Engineer: The target is an ATP-binding protein from Streptomyces, with this sequence: MGKVRGVRGATMPETARHTAGIRGADARRLAREVLAPHRVSERLLGDVLTVVGELVSNAIRHAGGVTAFDVRHMHGEVAVAVSDASPLLPHSAGTPVTVPGGFGWLLVNTMAARTEISVGPEGKTITAYLSVTATMA

The starting minibinder is: SPVERFGAELEGSVDFYMRQGDLEEDIENYLPNVLRFLEKMAKISENIRQHYDRYVRVVKDAYADFKRRVAA

Analyst: All structures here are computed rather than measured, as is every verdict on whether a change helps binding, hurts it or leaves it alone.

Engineer: After Y17S, does the binder hold the target more or less avidly?

Analyst: Less avidly, the prediction says. In the binder's first helix, Y17 lies against target T50, G53 and E54 and hydrogen-bonds to the backbone of L49. The mutant has no reliable placement on the target. Serine keeps a hydroxyl but is probably too short to fill that space.

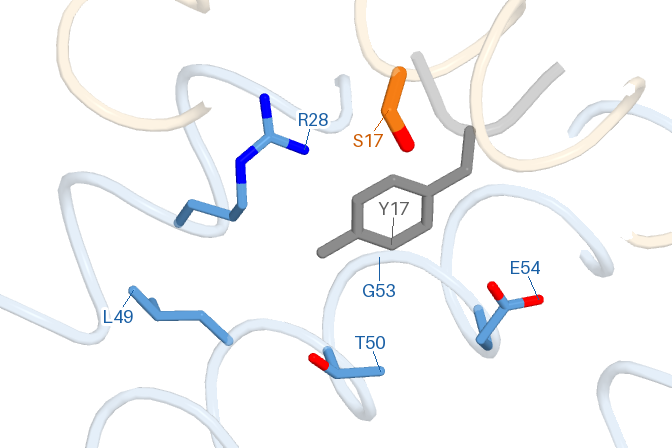
Y17S beside target L49, T50, G53 and E54, with the old side chain gray, the new one orange and target residues blue. In every panel, a dashed line is a polar contact in that particular model; the discussion ignores those that don't recur across predictions.

Engineer: Would R36Y with F37K be a gain or a loss?

Analyst: A large predicted loss, with no dependable docking. On the binder's second helix, R36 forms a salt bridge with target D47, while F37 nestles among target F103, L106, L107 and T110. Removing that bridge and putting a charge into a greasy patch could both hurt, and this mutant cannot separate them.

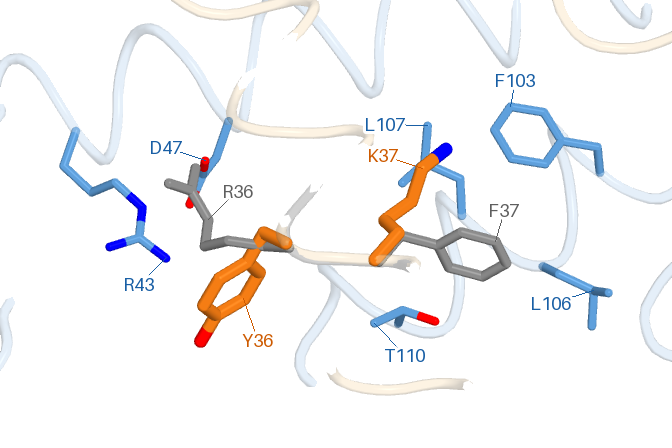
R36Y and F37K laid onto the earlier pose, near target R43, D47, F103, L106, L107 and T110.

Engineer: How does Y30M with I48R alter the interaction?

Analyst: It is predicted to be greatly diminished, and the pose is uncertain. Binder Y30, in the second helix, rests on target T50 and hydrogen-bonds to E54, and methionine lacks both its ring and its hydroxyl. I48, in the third helix, has no consistent target contact, but arginine there might disturb the binder's fold.

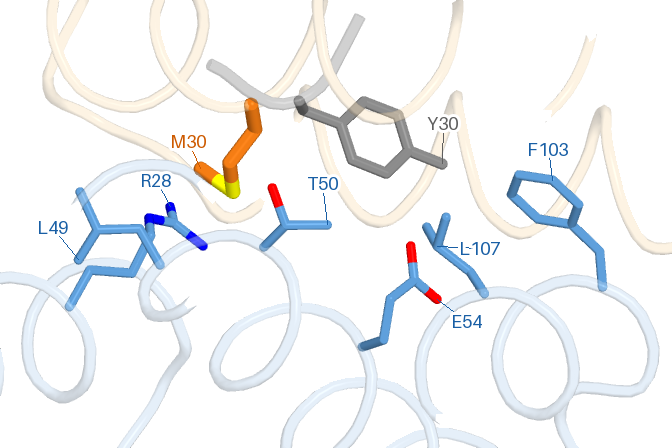
Y30M among target T50, E54, F103 and L107.

Engineer: Is binding tighter or weaker after Q20E?

Analyst: Much tighter, as modelled. Binder Q20, late in the first helix, hydrogen-bonds to the backbone at target A25 and G53. E20 instead lies against target R23 and G24, forms a salt bridge with R23 and hydrogen-bonds to the G24 backbone, while its own backbone bonds to target R28. A negative charge seems well suited to this arginine-rich edge. This mutant becomes the running best.

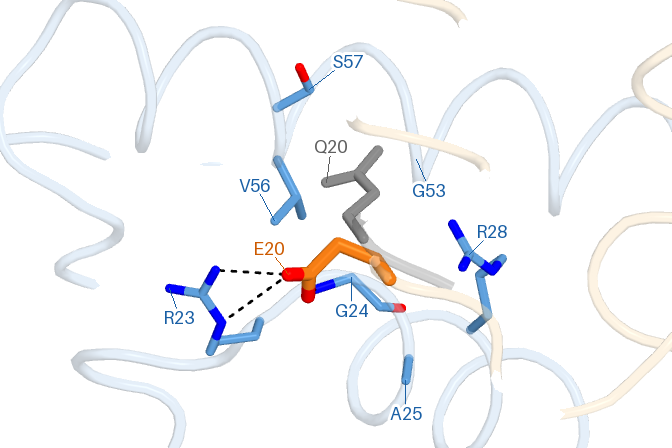
Q20E with target R23, G24, A25, R28 and G53.

Engineer: Do P2Y and Y30S together bring a gain or a loss?

Analyst: A heavy computed loss, with no trustworthy pose. Binder P2, at the start of the first helix, only grazes target T98. Y30 has the more substantial contacts, with target T50 and E54, so its shortening is my main suspect, though P2Y may contribute.

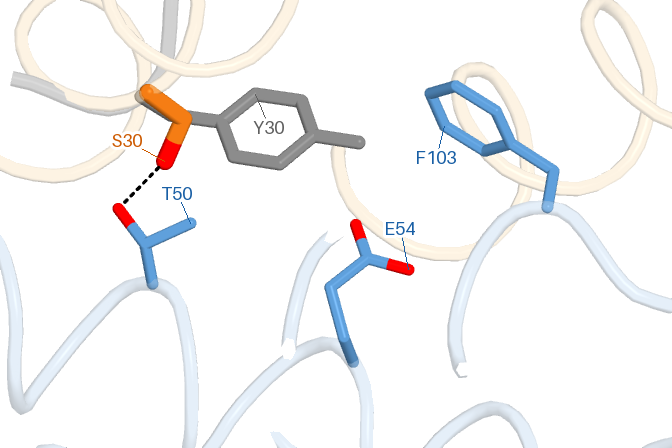
Y30S near target T50, E54 and F103.

Engineer: What does N33S do to the interaction?

Analyst: It weakens it, by prediction. Binder N33, midway along the second helix, hydrogen-bonds to target D47 and T50 and touches M111. Serine still bonds to D47 and adds bonds to the backbone of G46 and D47, but loses the T50 bond and the M111 contact. Binder Y30 also loses its bond to target E54. Despite some new contacts elsewhere, asparagine's longer reach appears to serve better.

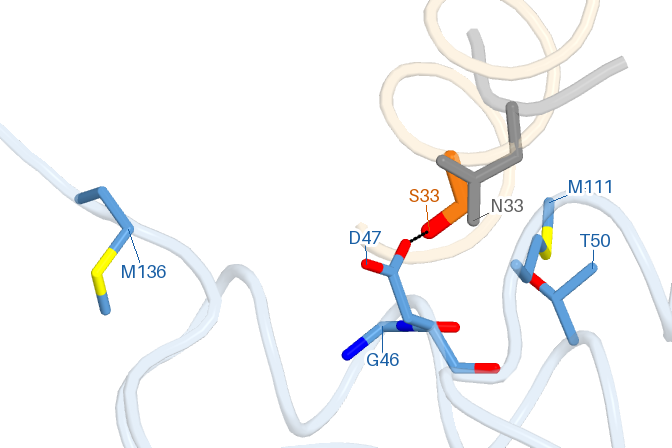
N33S with target G46, D47, T50 and M111.

Engineer: With Y17E and R19E, is the binder more or less avid?

Analyst: Far less avid in the prediction, which cannot place it securely. Binder Y17 lies against target R28, T50 and G53, while R19, also in the first helix, has no regular partner. Glutamate at 17 might be repelled by nearby target E54, but the two substitutions are not tested apart.

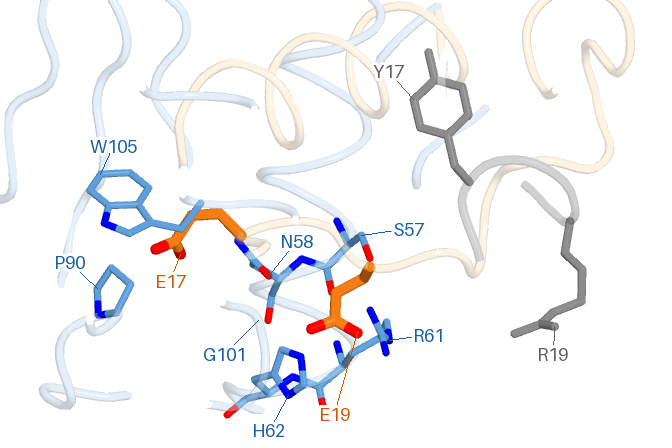
Y17E and R19E laid onto the earlier pose, with target S57, N58, R61, H62 and W105.

Engineer: Would E20N count as a gain or a loss?

Analyst: A large loss is expected. Binder E20's salt bridge to target R23 and its hydrogen bonds disappear, and the shorter, neutral asparagine merely brushes target A25 and R28. Binder Y17 also loses touch with target L49 and T50. This supports the idea that charge matters at position 20.

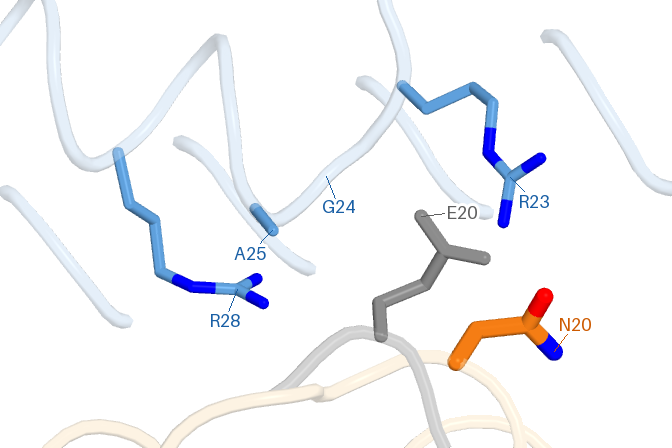
E20N beside target R23, G24, A25 and R28.

Engineer: How does M41Q change the interaction?

Analyst: The modelled interaction is enhanced. Binder M41, in the second helix, makes no lasting target contact, whereas glutamine's amide hydrogen-bonds to target T110. Binder S13 gains a hydrogen bond to target E54, and binder N29 gains bonds to T50 and the G46 backbone, although Y17 loses its L49 and T50 contacts. The benefit may therefore be spread across the interface. The running best now carries Q20E and M41Q.

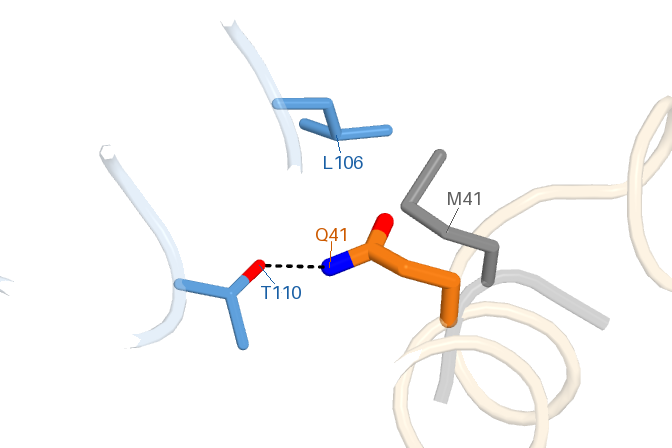
M41Q near target L106 and T110.

Engineer: After A8R and E9N, does it bind more or less avidly?

Analyst: Less avidly, the computation suggests. In the binder's first helix, position 8 has no stable contact either way, while position 9 moves from target T95 to G101 in the same loop. Binder Y17 regains its earlier contacts, but S13 and N29 lose their bonds to target E54 and G46. Both substitutions make the binder more positive, which may not suit a site lined with arginines.

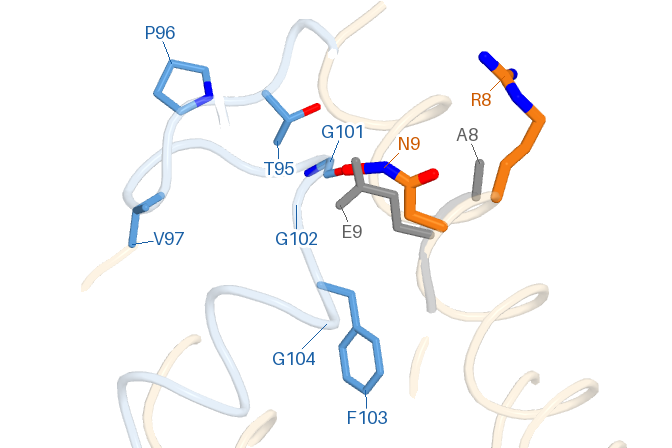
A8R and E9N by the target loop containing T95, V97, G101 and F103.

Engineer: Is Y17M with P32G a gain or a loss?

Analyst: A predicted gain. Binder Y17 hydrogen-bonds to target R28 and touches G53, whereas methionine only skims R28. Binder position 32 has no steady contact before or after. The pose shifts, bringing binder Y30 against target L107 and N33 against T50, while L10 leaves F103 and S13 loses its bond to E54. Removing a proline may relax the second helix, or methionine may allow a different seating, but neither is isolated. Both substitutions join the running best.

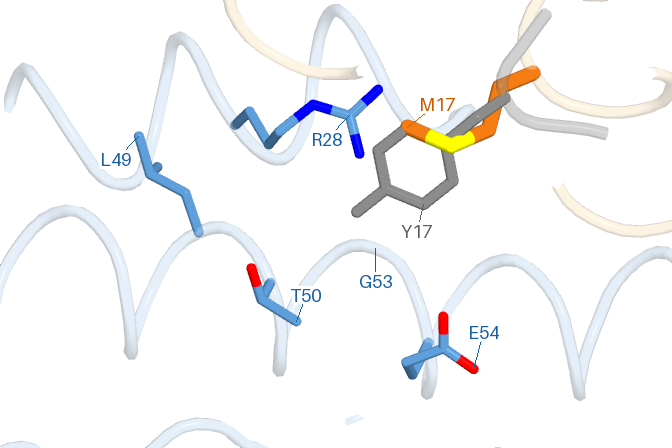
Y17M with target R28, L49, T50, G53 and E54.

Engineer: What effect does R36E have on the interaction?

Analyst: It is computed to be diminished. Binder R36 forms a salt bridge with target D47 and lies along R43 and M136, despite sharing R43's charge. Glutamate reverses this, pairing with R43 but sitting near the negative D47, and it loses the close packing. Arginine's long side chain may be what tips the balance.

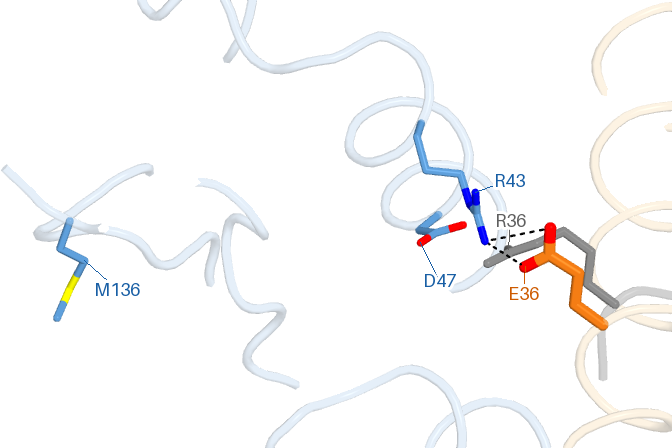
R36E with target R43, D47 and M136.

Engineer: Does K40V make binding more or less avid?

Analyst: Apparently neither, as predicted binding is about the same. On the binder's second helix, lysine touches target A137, and valine touches T110 instead. The charge seems dispensable here. The running best keeps K40.

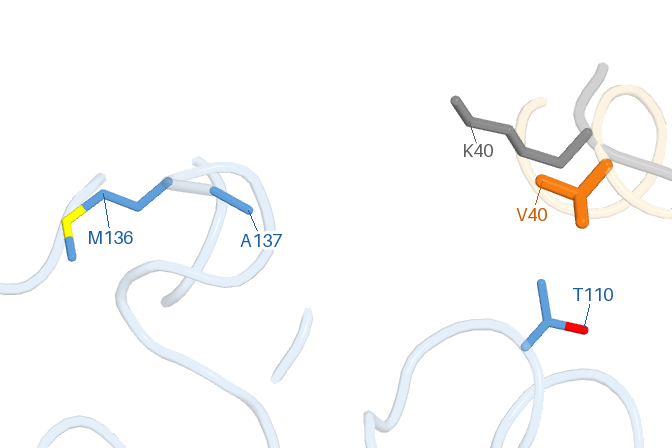
K40V near target T110, M136 and A137.

Engineer: And would S13T be a gain or a loss?

Analyst: Neither one, by prediction. Binder S13, in the first helix, has only a glancing contact with target R61, and threonine is similarly faint against E54 and R61. The extra methyl seems to fit without adding anything, so S13 stays.

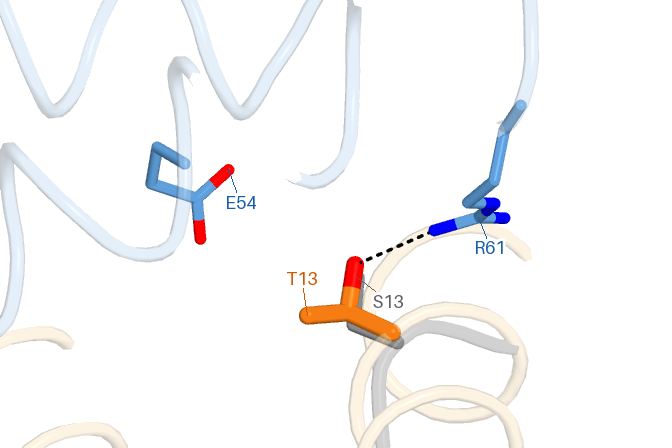
S13T beside target E54 and R61.

Engineer: How do E20D and K40A together alter the interaction?

Analyst: They lessen it in the prediction. Aspartate keeps the salt bridge to target R23 and adds hydrogen bonds to the backbone of G24 and A25. Alanine gives up the contact with target A137 and scarcely reaches T110. The contacts don't clearly explain the decline, and either substitution could be responsible.

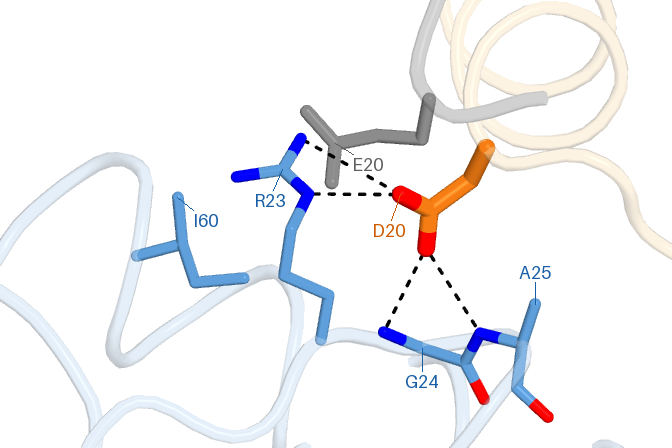
E20D with target R23, G24, A25 and I60.

Engineer: After Y30N, is the binder more or less avid?

Analyst: Much less avid, as modelled. Binder Y30 now leans on target L107, whereas asparagine touches and hydrogen-bonds to T50. The pose shifts, and although binder L10 and S13 gain contact with target F103, salt bridges break between binder D22 and target R28 and between binder R36 and target D47. This substitution comes alone, so it is the best evidence that position 30 matters, perhaps because the ring sets how the helix sits.

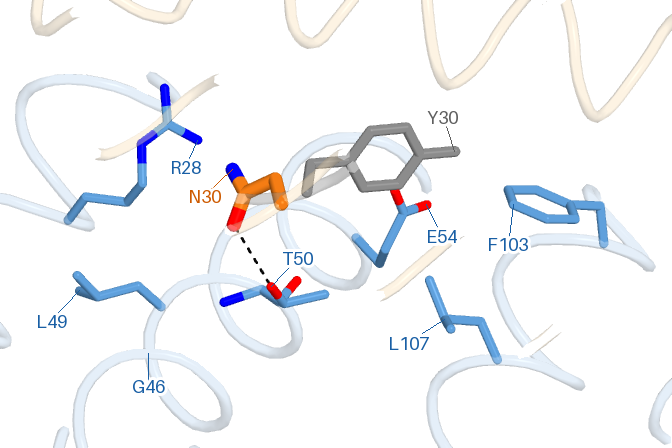
Y30N among target G46, T50, E54, F103 and L107.

Engineer: Does E9L bring a gain or a loss?

Analyst: Neither is expected. Binder E9 hydrogen-bonds to the backbone of target G101, while leucine settles against T98 and P100, and binder I48 picks up target V97. Nonpolar contact seems to make up for the lost bond. E9 is retained.

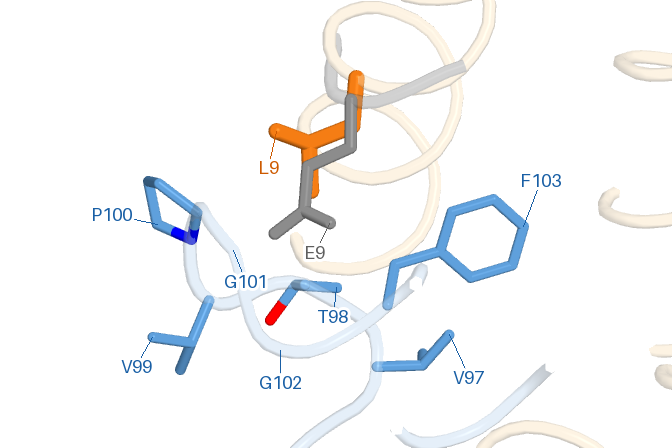
E9L along the target loop containing V97, T98, P100 and G101.

Engineer: How does K40R affect the interaction?

Analyst: It leaves the predicted interaction essentially unaltered. Arginine trades lysine's contact with target A137 for contact with T110 and a hydrogen bond to its backbone, and binder I48 again meets target V97. The new bond may be too exposed to water to add much. The running best is unchanged.

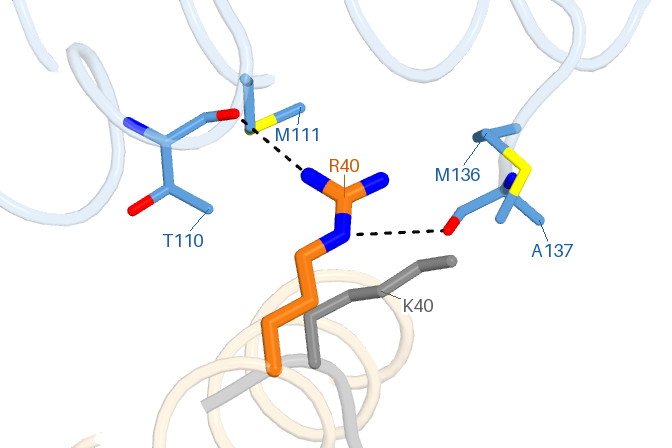
K40R with target T110, M111, M136 and A137.

Engineer: Which design is best overall?

Analyst: The one carrying Y17M, Q20E, P32G and M41Q, which has a confidently modelled interface and is predicted to bind far better than the start: SPVERFGAELEGSVDFMMREGDLEEDIENYLGNVLRFLEKQAKISENIRQHYDRYVRVVKDAYADFKRRVAA

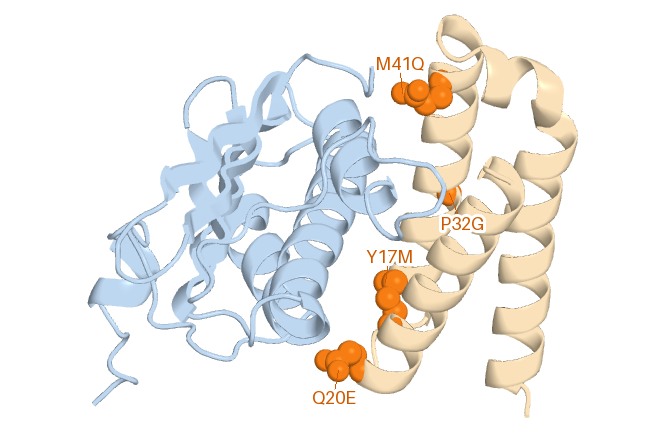
The whole final complex, with the target pale blue, the binder pale orange and side chains that differ from the start as orange spheres.

Engineer: What does this target want from a binder?

Analyst: The predictions favor acidic side chains facing the target's arginines. Binder E20 pairs with target R23, and binder D22, E25 and D26 serve target R28 and R32. They also favor nonpolar bulk against the target's F103, L106 and L107 patch, supplied by binder F6, Y30, V34 and F37, while F16 covers target S57, I60 and R61. Of these, only Y30 is tested alone.

Between those regions, the binder's N29 and N33 amides hydrogen-bond to target G46 and T50, and binder R36 pairs with target D47. Glutamine is favored over methionine at 41, though its bond to target T110 does not persist in the final model. M17 and G32 are supported only as a pair, and positions 9, 13 and 40 tolerate some variation.

The predictions argue against a neutral residue at 20, serine at 17 or 33, a small polar residue at 30 and charge reversal at 36. Charges at 17 or 37 also look risky, though that evidence comes only from double mutants.